A lone tryptophan sits in a loop of our target, a pyridoxamine 5'-phosphate oxidase N-terminal domain-containing protein from Solirubrobacter. It shares the binding site with short stretches of strand and a helix rich in valine, isoleucine and leucine. The binder is a 118-residue nanobody. Every structure and every change in binding described here is computed, not measured.

Target sequence: MTSLRDLADESFVSLTTFRRSGEGVPTTVWVTADPDGDGLVVMTIDGSGKVKRVRGNPRVTLRPCGRLGKVDDDAPTVEATARVGAFTDRIEQAFKDAYGAEYHVIRGVERLTSDKQRVALHLTAA

Starting nanobody: EVQLQASGGGLVQPGGSLRLSCAASGITYRINVMSWYRQAPGKQREVVATITNSGRTNYQDSVEGRFTISRDMAKNTVYLQMNSLKPEDTAVYFCNAVNLEDYPLNYWGQGTQVTVSS

Predicted structure:
């Protein structure tokens, strides 16, 4: 059985958030162990679809996936609860440690092109 | 798979012009920011210019007014028009494509050498 914390070592995870209708919307995300708790943290941008959906419905599911979101037929599905929070310095350091140079490229592009703030999704077991 | 093919570099005299191009193939509908970076010998790679799907651009201060980033949506190609070139513009230039909403989708092209010398 795959626990939520077991996914911390995955390079990419398919995070499904849910519309008001109940329809699931999968997106590919980075994850790392939450430095402030027992679960996982996802970085994203405030105002994104996944953030809006989590604010309306905190239930999410996670499946390991490839960079382009491909999920193997036998991949586990993990249930979790998501909460939107600040993208703190501790969380940023966790992503720097996990993703290295690619993290710095993405942050650099974001700072130049986006008016929106980075936020974190804190994921805890359902 | 997304592939980025950068071209257009070369040797040019100070004050000259070059036009770099970077054609994207593969899954281009998931890319919402394209950028040009450069890296001079012994220096860190730095962003030169960015363009979003809506056409919003940003430039490094040292190139603003001299360089223009643009794109051709029909060809999935981004361009960097470089005018009034200076020796300090000498570098390997790289194109980059990112989808900020579906982190961590980040793609790099091969670099193209630009050399500005008399």
């Amino acid at each position: 059985m795959t626990s939520l914390r077991d996914l911390a070592d995955e390079s990419f995870v398919s995070l499904t958030t849910f519309r008001r209708s109940g329809e699931g919307v999968p997106t590919t995300v980075w994850v790392t162990a939450d430095p402030d708790g027992d679960g996982l943290v996802v970085m994203t941008i405030d105002g994104s679809g996944k953030v809006k959906r989590v604010r309306g419905n905190p239930r999410v599911t996670l499946r390991p996936c490839g960079r382009l979101g491909k999920v193997d037929d036998d991949a586990p599905t993990v249930e979790a609860t998501a909460r939107v929070g600040a993208f703190t310095d501790r969380i940023e350091q966790a992503f720097k440690d996990a993703y290295g140079a690619e993290y710095h490229v993405i942050r650099g592009v974001e700072r130049l092109t986006s008016d929106k703030q980075r936020v974190a999704l804190h994921l805890t077991a359902a | 798979e997304v592939q980025l093919q950068a071209s257009g570099g070369g040797l040019v005299q100070p004050g000259g012009s070059l036009r770099l191009s970077c054609a994207a193939s593969g899954i281009t509908y998931r890319i919402n920011v394209m950028s040009w970076y450069r890296q001079a010998p012994g220096k860190q790679r730095e962003v030169v210019a960015t363009i979003t799907n809506s056409g919003r651009t940003n430039y490094q201060d040292s190139v603003e007014g001299r360089f223009t980033i643009s794109r051709d949506m029909a060809k999935n190609t981004v361009y960097l028009q470089m005018n009034s070139l200076k020796p300090e513009d000498t570098a390997v230039y790289f194109c980059n494509a990112v989808n900020l909403e579906d982190y961590p989708l980040n793609y790099w092209g091969q670099g193209t050498q630009v050399t500005v010398s008399s």

Residues are numbered sequentially along each chain, without an antibody numbering scheme. A script makes each variant by editing the parent sequence, the best nanobody so far.

Y103F removes the hydroxyl from Tyr103, a residue in the nanobody's CDR3 loop that grazes the target's Thr28, Val29 and Trp30. Computed binding goes down. The variant has no reliable docked pose, so the contacts cannot tell us why.

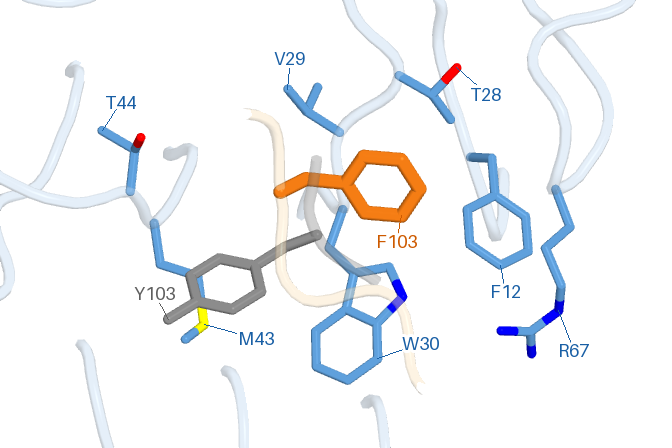
Y103F near target Thr28, Val29 and Trp30, with the old side chain in gray, the new one in orange and target residues in blue. Here and below, any dashes link polar atoms that lie close in one sampled model; only those that persist from model to model count as bonds in the text.

In CDR1, I27V shortens an isoleucine that rests on target Leu68. Computed binding holds about level, and the parent sequence stays. The new pose is uncertain, leaving it unclear whether valine keeps the contact.

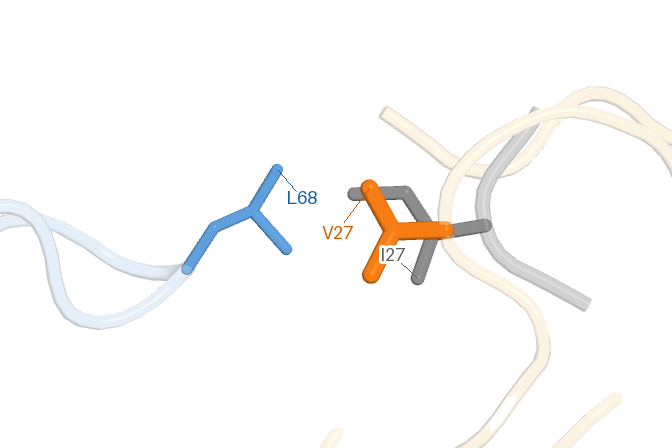
I27V beside target Leu68.

I27D, D102S and Y107K change that same isoleucine and two CDR3 residues: Asp102, which brushes target Thr27 and Thr28, and Tyr107, which brushes Leu68. There is little change in computed binding, and none is kept. Ser102 settles against target Thr27, while neither new charge finds a steady partner. Contacts gained and lost elsewhere may cancel out.

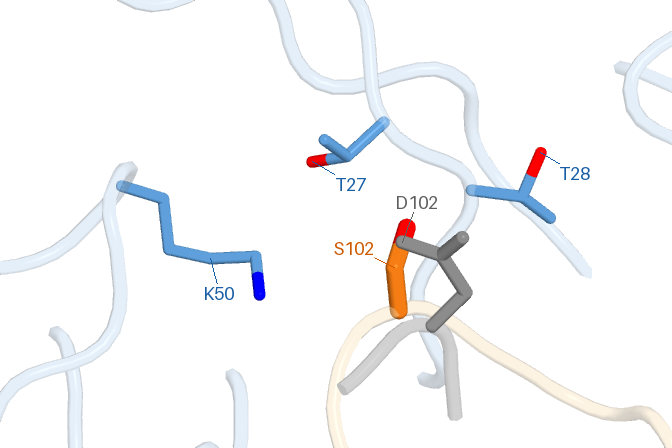
D102S with target Thr27, Thr28 and Lys50.

Y103D puts a small acid in place of the tyrosine skimming target Thr28, Val29 and Trp30. Computed binding stays about where it was, so the tyrosine remains. Asp103 lies against target Thr28, which suggests that this position can manage without an aromatic ring.

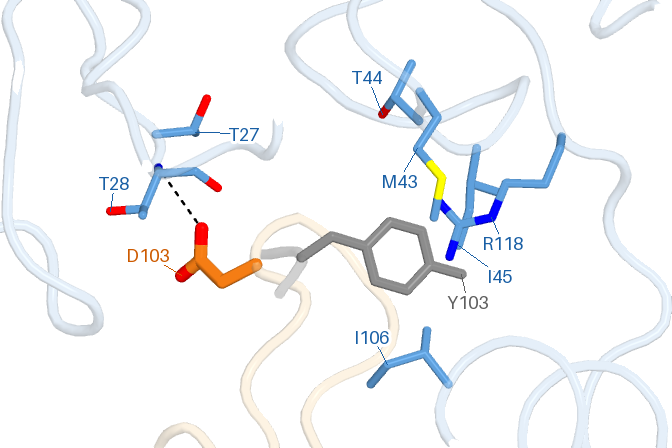
Y103D among target Thr28, Met43, Thr44 and Arg118.

At the base of CDR3, N96P replaces an asparagine that only just reaches Val105 and Val109 on the target helix. Computed binding goes up, and the edit joins the parent sequence. Pro96 packs against Val105, and the nanobody's Tyr37 gains hydrogen bonds to the helix backbone, although CDR2 loses some contact. The rigid, nonpolar ring may seat this version of the loop better on the helix.

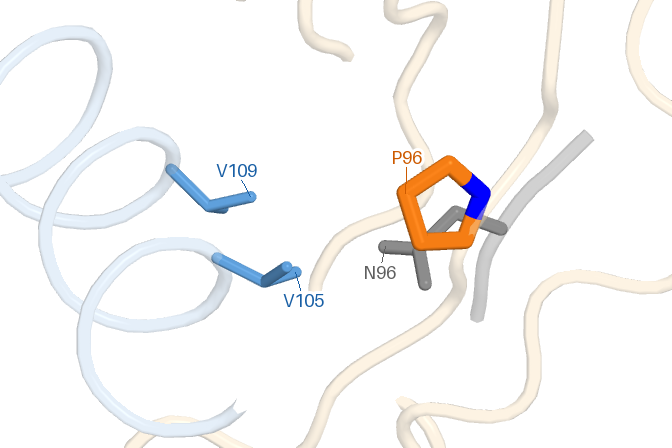
N96P facing target Val105 and Val109.

V33N makes a polar residue of the CDR1 valine that sits on target Val109 and Thr113. Computed binding drops sharply, with no dependable pose. A likely cause is that an amide pressed against nonpolar surface gives up water without gaining good hydrogen bonds in return.

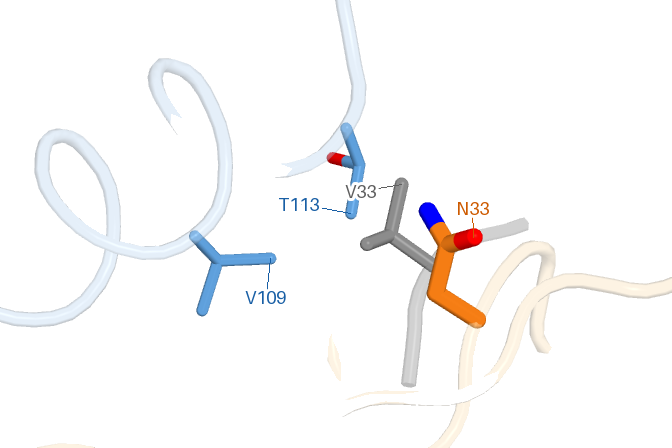
V33N next to target Val109 and Thr113.

S35A, T50W and Y59L also face the helix. The nanobody's Ser35 grazes target Val109, its Tyr59 grazes Leu112, and its Thr50, in CDR2, touches both while hydrogen bonding to target Thr113. Computed binding goes far down, and no convincing complex forms. Tryptophan may be too bulky for this spot, though its effect cannot be separated from the other edits.

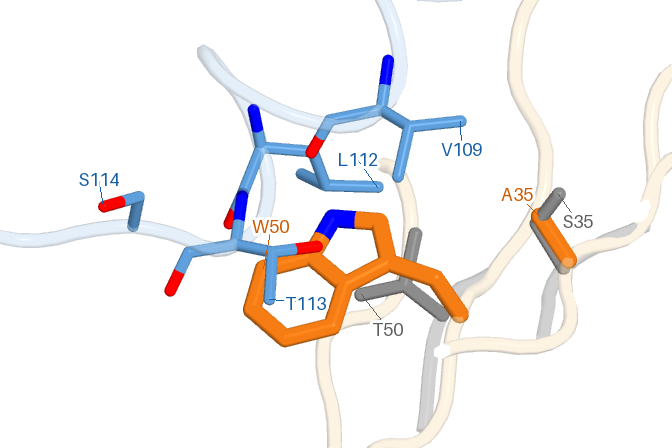
T50W and S35A laid onto the parent's pose, near target Val109, Leu112 and Thr113.

S35V and Y103W enlarge the serine near target Val109 and the tyrosine, which in the current parent lies against target Trp30, Met43 and Ile106. Computed binding rises, and both edits carry forward. Val35 packs against Val109, whereas Trp103 makes only glancing contact, and the nanobody's Tyr37 loses its hydrogen bonds to the helix. The snug meeting of two valines looks the likelier source of the gain, but no variant isolates it.

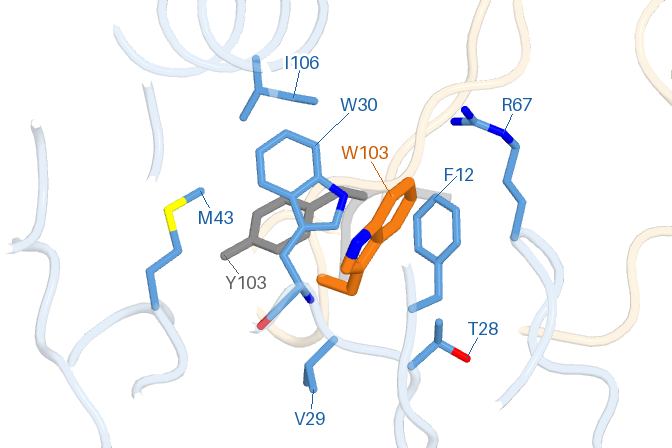
Y103W with target Phe12, Thr28, Val29 and Trp30.

T50L, D102L and L105I come next. In the parent, Thr50 meets target Thr113, Leu105 meets target Thr28, and Asp102 touches target Thr27 while forming a salt bridge with Lys50. The result is a steep fall in computed binding. No pose can be trusted, but leucine cannot make that salt bridge, which is plausibly part of the cost.

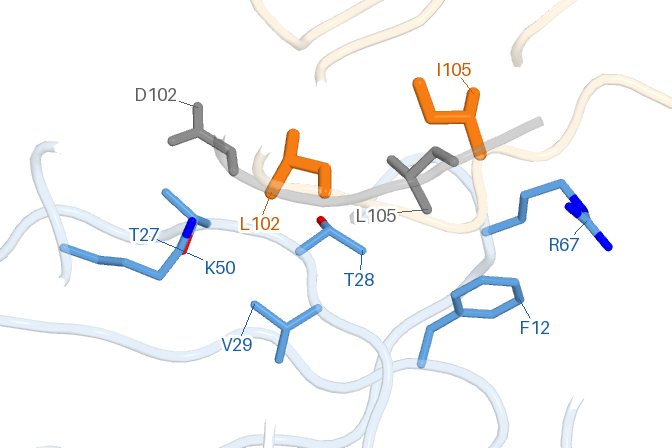
D102L and L105I laid onto the parent's pose, near target Thr27, Thr28 and Lys50.

T50V, P104V and L105W alter the threonine on target Thr113, the proline on target Trp30, Met43 and Ile106, and the leucine on target Thr28. Computed binding goes down. Val50 keeps its contact and adds Leu112, but CDR3 shifts: Val104 moves to target Phe12, Thr28 and Val29, and Trp105 takes over the surface by Trp30. Proline rings stack well on aromatic side chains, so the original arrangement may simply fit better.

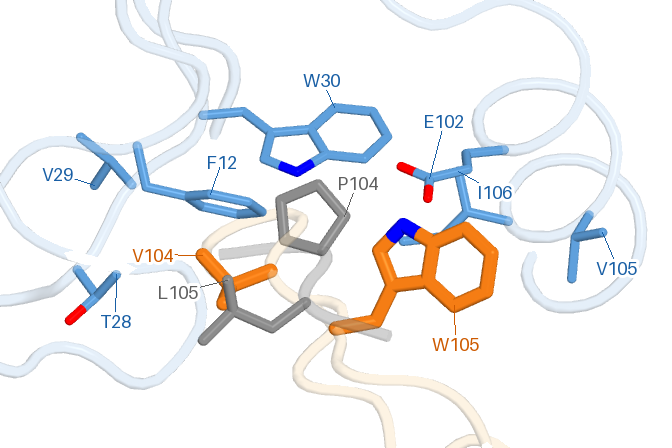
L105W and P104V around target Phe12, Trp30 and Ile106.

R56Y, L100S and L105P replace an arginine that hydrogen bonds to the backbone of target Thr113, a leucine loosely touching target Val109 and its neighbours, and the leucine on target Thr28. Computed binding falls a long way, and the pose is unresolved. A lost hydrogen bond, less nonpolar surface or a constrained loop could each contribute.

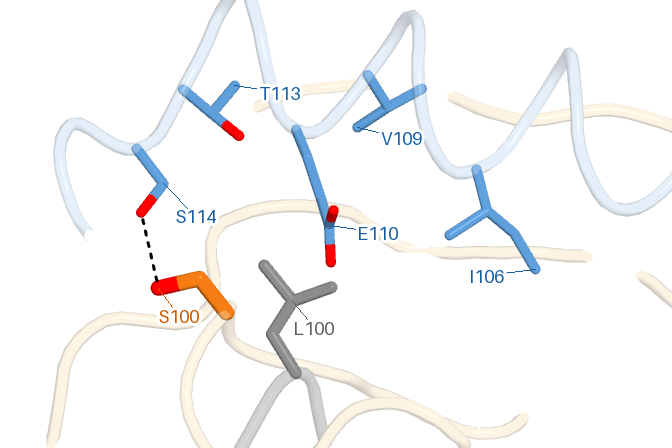
L100S near target Ile106, Val109 and Glu110.

V98A, W103P and N106V all lie in CDR3. Val98 and Asn106 both contact target Ile106, the backbone of Asn106 bonds to target Arg67, and Trp103 skims target Thr28 through Trp30. Up goes computed binding, making this the parent sequence. Pro103 nestles against target Phe12, Thr28 and Val29, Val106 covers target Glu102, Val105 and Ile106, and Ala98 hardly reaches Ile106. A compact proline may fit where the large ring sat loosely, though the three edits share the credit.

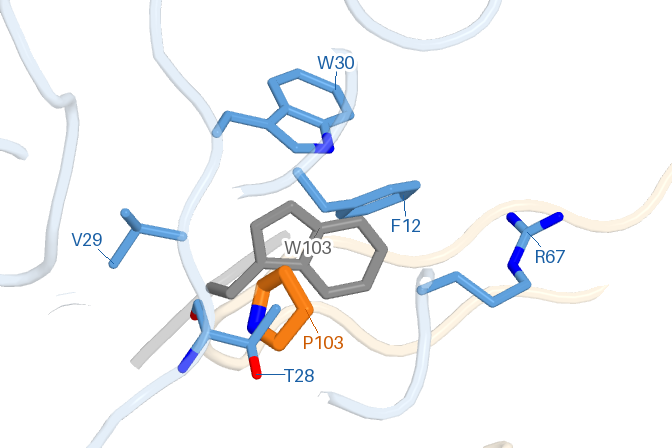
W103P beside target Phe12, Thr28 and Val29.

Y59T and A98G trim residues in faint contact with target Leu112 and Ile106, respectively. With them comes L100F, at a leucine that now lies on target Ile106 and Val109 and bonds through its backbone to Arg118. Computed binding declines. Phe100 adds contact with target Val105, but the backbone bond disappears, Gly98 has no steady partner, and CDR3 lets go of target Phe12. The bigger ring or the flexible glycine may displace the loop.

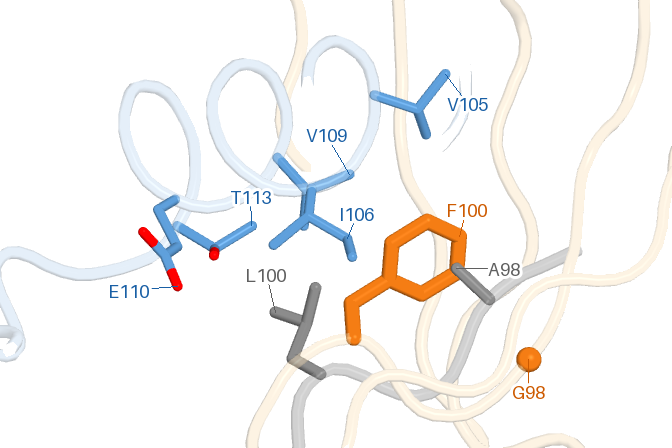
L100F and A98G along target Val105, Ile106 and Val109.

T50G, P96R and P103R remove the side chain resting on target Val109 and swap out two prolines, one on target Val105 and one on Phe12, Thr28 and Val29. Computed binding plunges, leaving no credible pose. Long, charged arginines probably suit these largely nonpolar surfaces poorly, and the glycine may leave a gap.

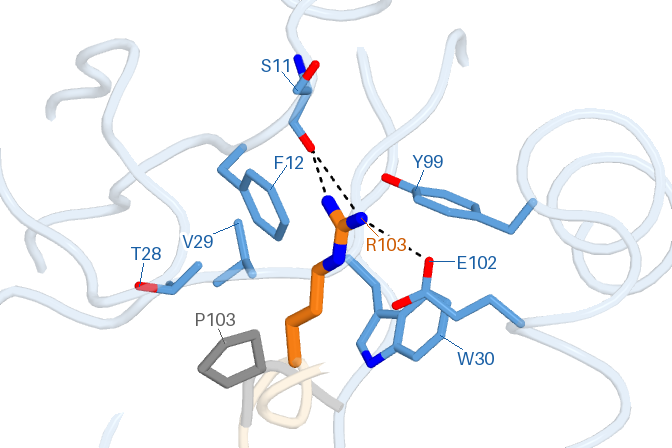
P103R near target Phe12, Thr28, Val29 and Trp30.

L100I moves the branch point of the leucine lying on target Ile106 and Val109. Computed binding goes up, and the edit is kept. Ile100 retains Val109 and the backbone bond to target Arg118 but no longer packs against Ile106, and the nanobody's Pro103 leaves target Val29. These contacts do not explain the gain.

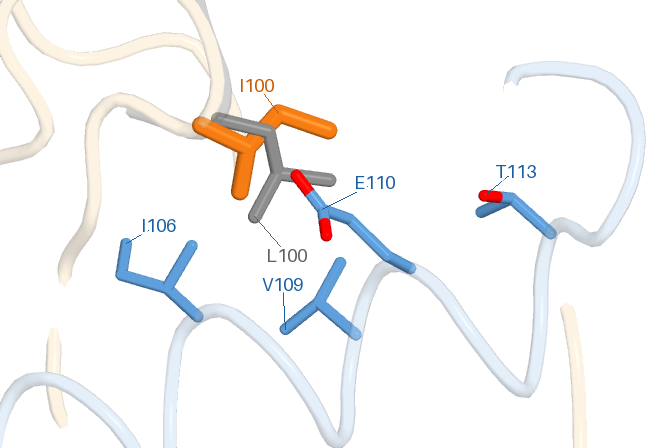
L100I with target Ile106, Val109, Glu110 and Thr113.

P96N, I100L and V106N restore three starting residues. In the parent, Pro96 touches target Val105, Ile100 touches Val109, and Val106 spans target Glu102, Val105 and Ile106. Computed binding rises, and this becomes the parent sequence. Leu100 now reaches target Ile106, Val109 and Glu110 with the Arg118 bond intact, while Asn106 rests on target Val105 and Asn96 just grazes it. Since N96P and L100I each helped earlier, the preferred residues here seem to depend on the rest of the loop.

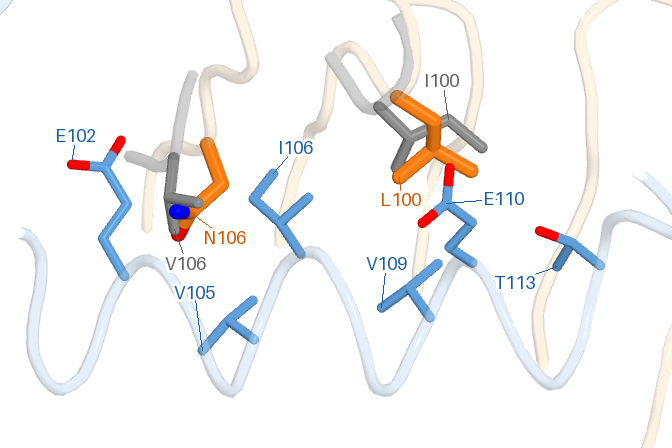
I100L and V106N along target Val105, Ile106, Val109 and Glu110.

That variant is the best overall, with a confidently modelled interface and computed binding far above the start. It differs from the starting nanobody only by S35V, V98A and Y103P.

Final nanobody: EVQLQASGGGLVQPGGSLRLSCAASGITYRINVMVWYRQAPGKQREVVATITNSGRTNYQDSVEGRFTISRDMAKNTVYLQMNSLKPEDTAVYFCNAANLEDPPLNYWGQGTQVTVSS

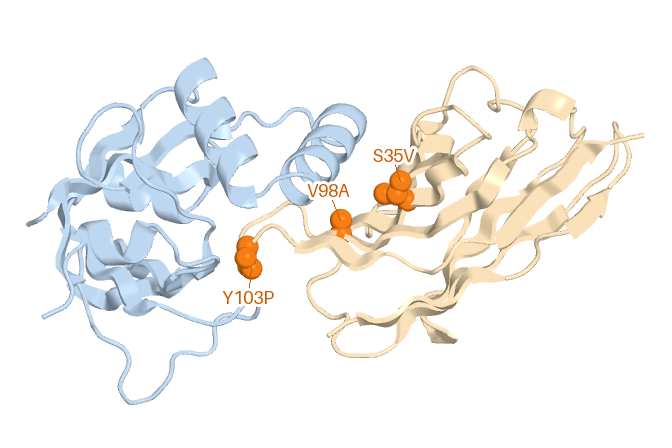
The final complex, with the target in pale blue, the nanobody in pale orange and the side chains that differ from the start as orange spheres.

The predictions favor a binder that covers the target helix with modest, mostly nonpolar side chains. The binder's Val33, Val35 and Leu100 gather on target Val109, its Val47 meets Leu112, its Thr50 and Thr52 meet Thr113, and its Asn106 and Trp108 meet Val105.

At the tip of CDR3, they favor an acid followed by two compact rings. The binder's Asp102 forms salt bridges with target Lys50 and Arg118 and a hydrogen bond to Thr44. Its Pro103 lies on target Phe12 and Thr28, its Pro104 on Trp30 and Ile106, and its Leu105 on Phe12 and Arg67.

The clearest thing to avoid is a polar residue such as asparagine at binder position 33, and phenylalanine at 103 also lowers computed binding on its own. Combined edits argue, less directly, against bulk at 50 or 100, arginine at 96 or 103, and giving up the binder's Asp102 or Pro104.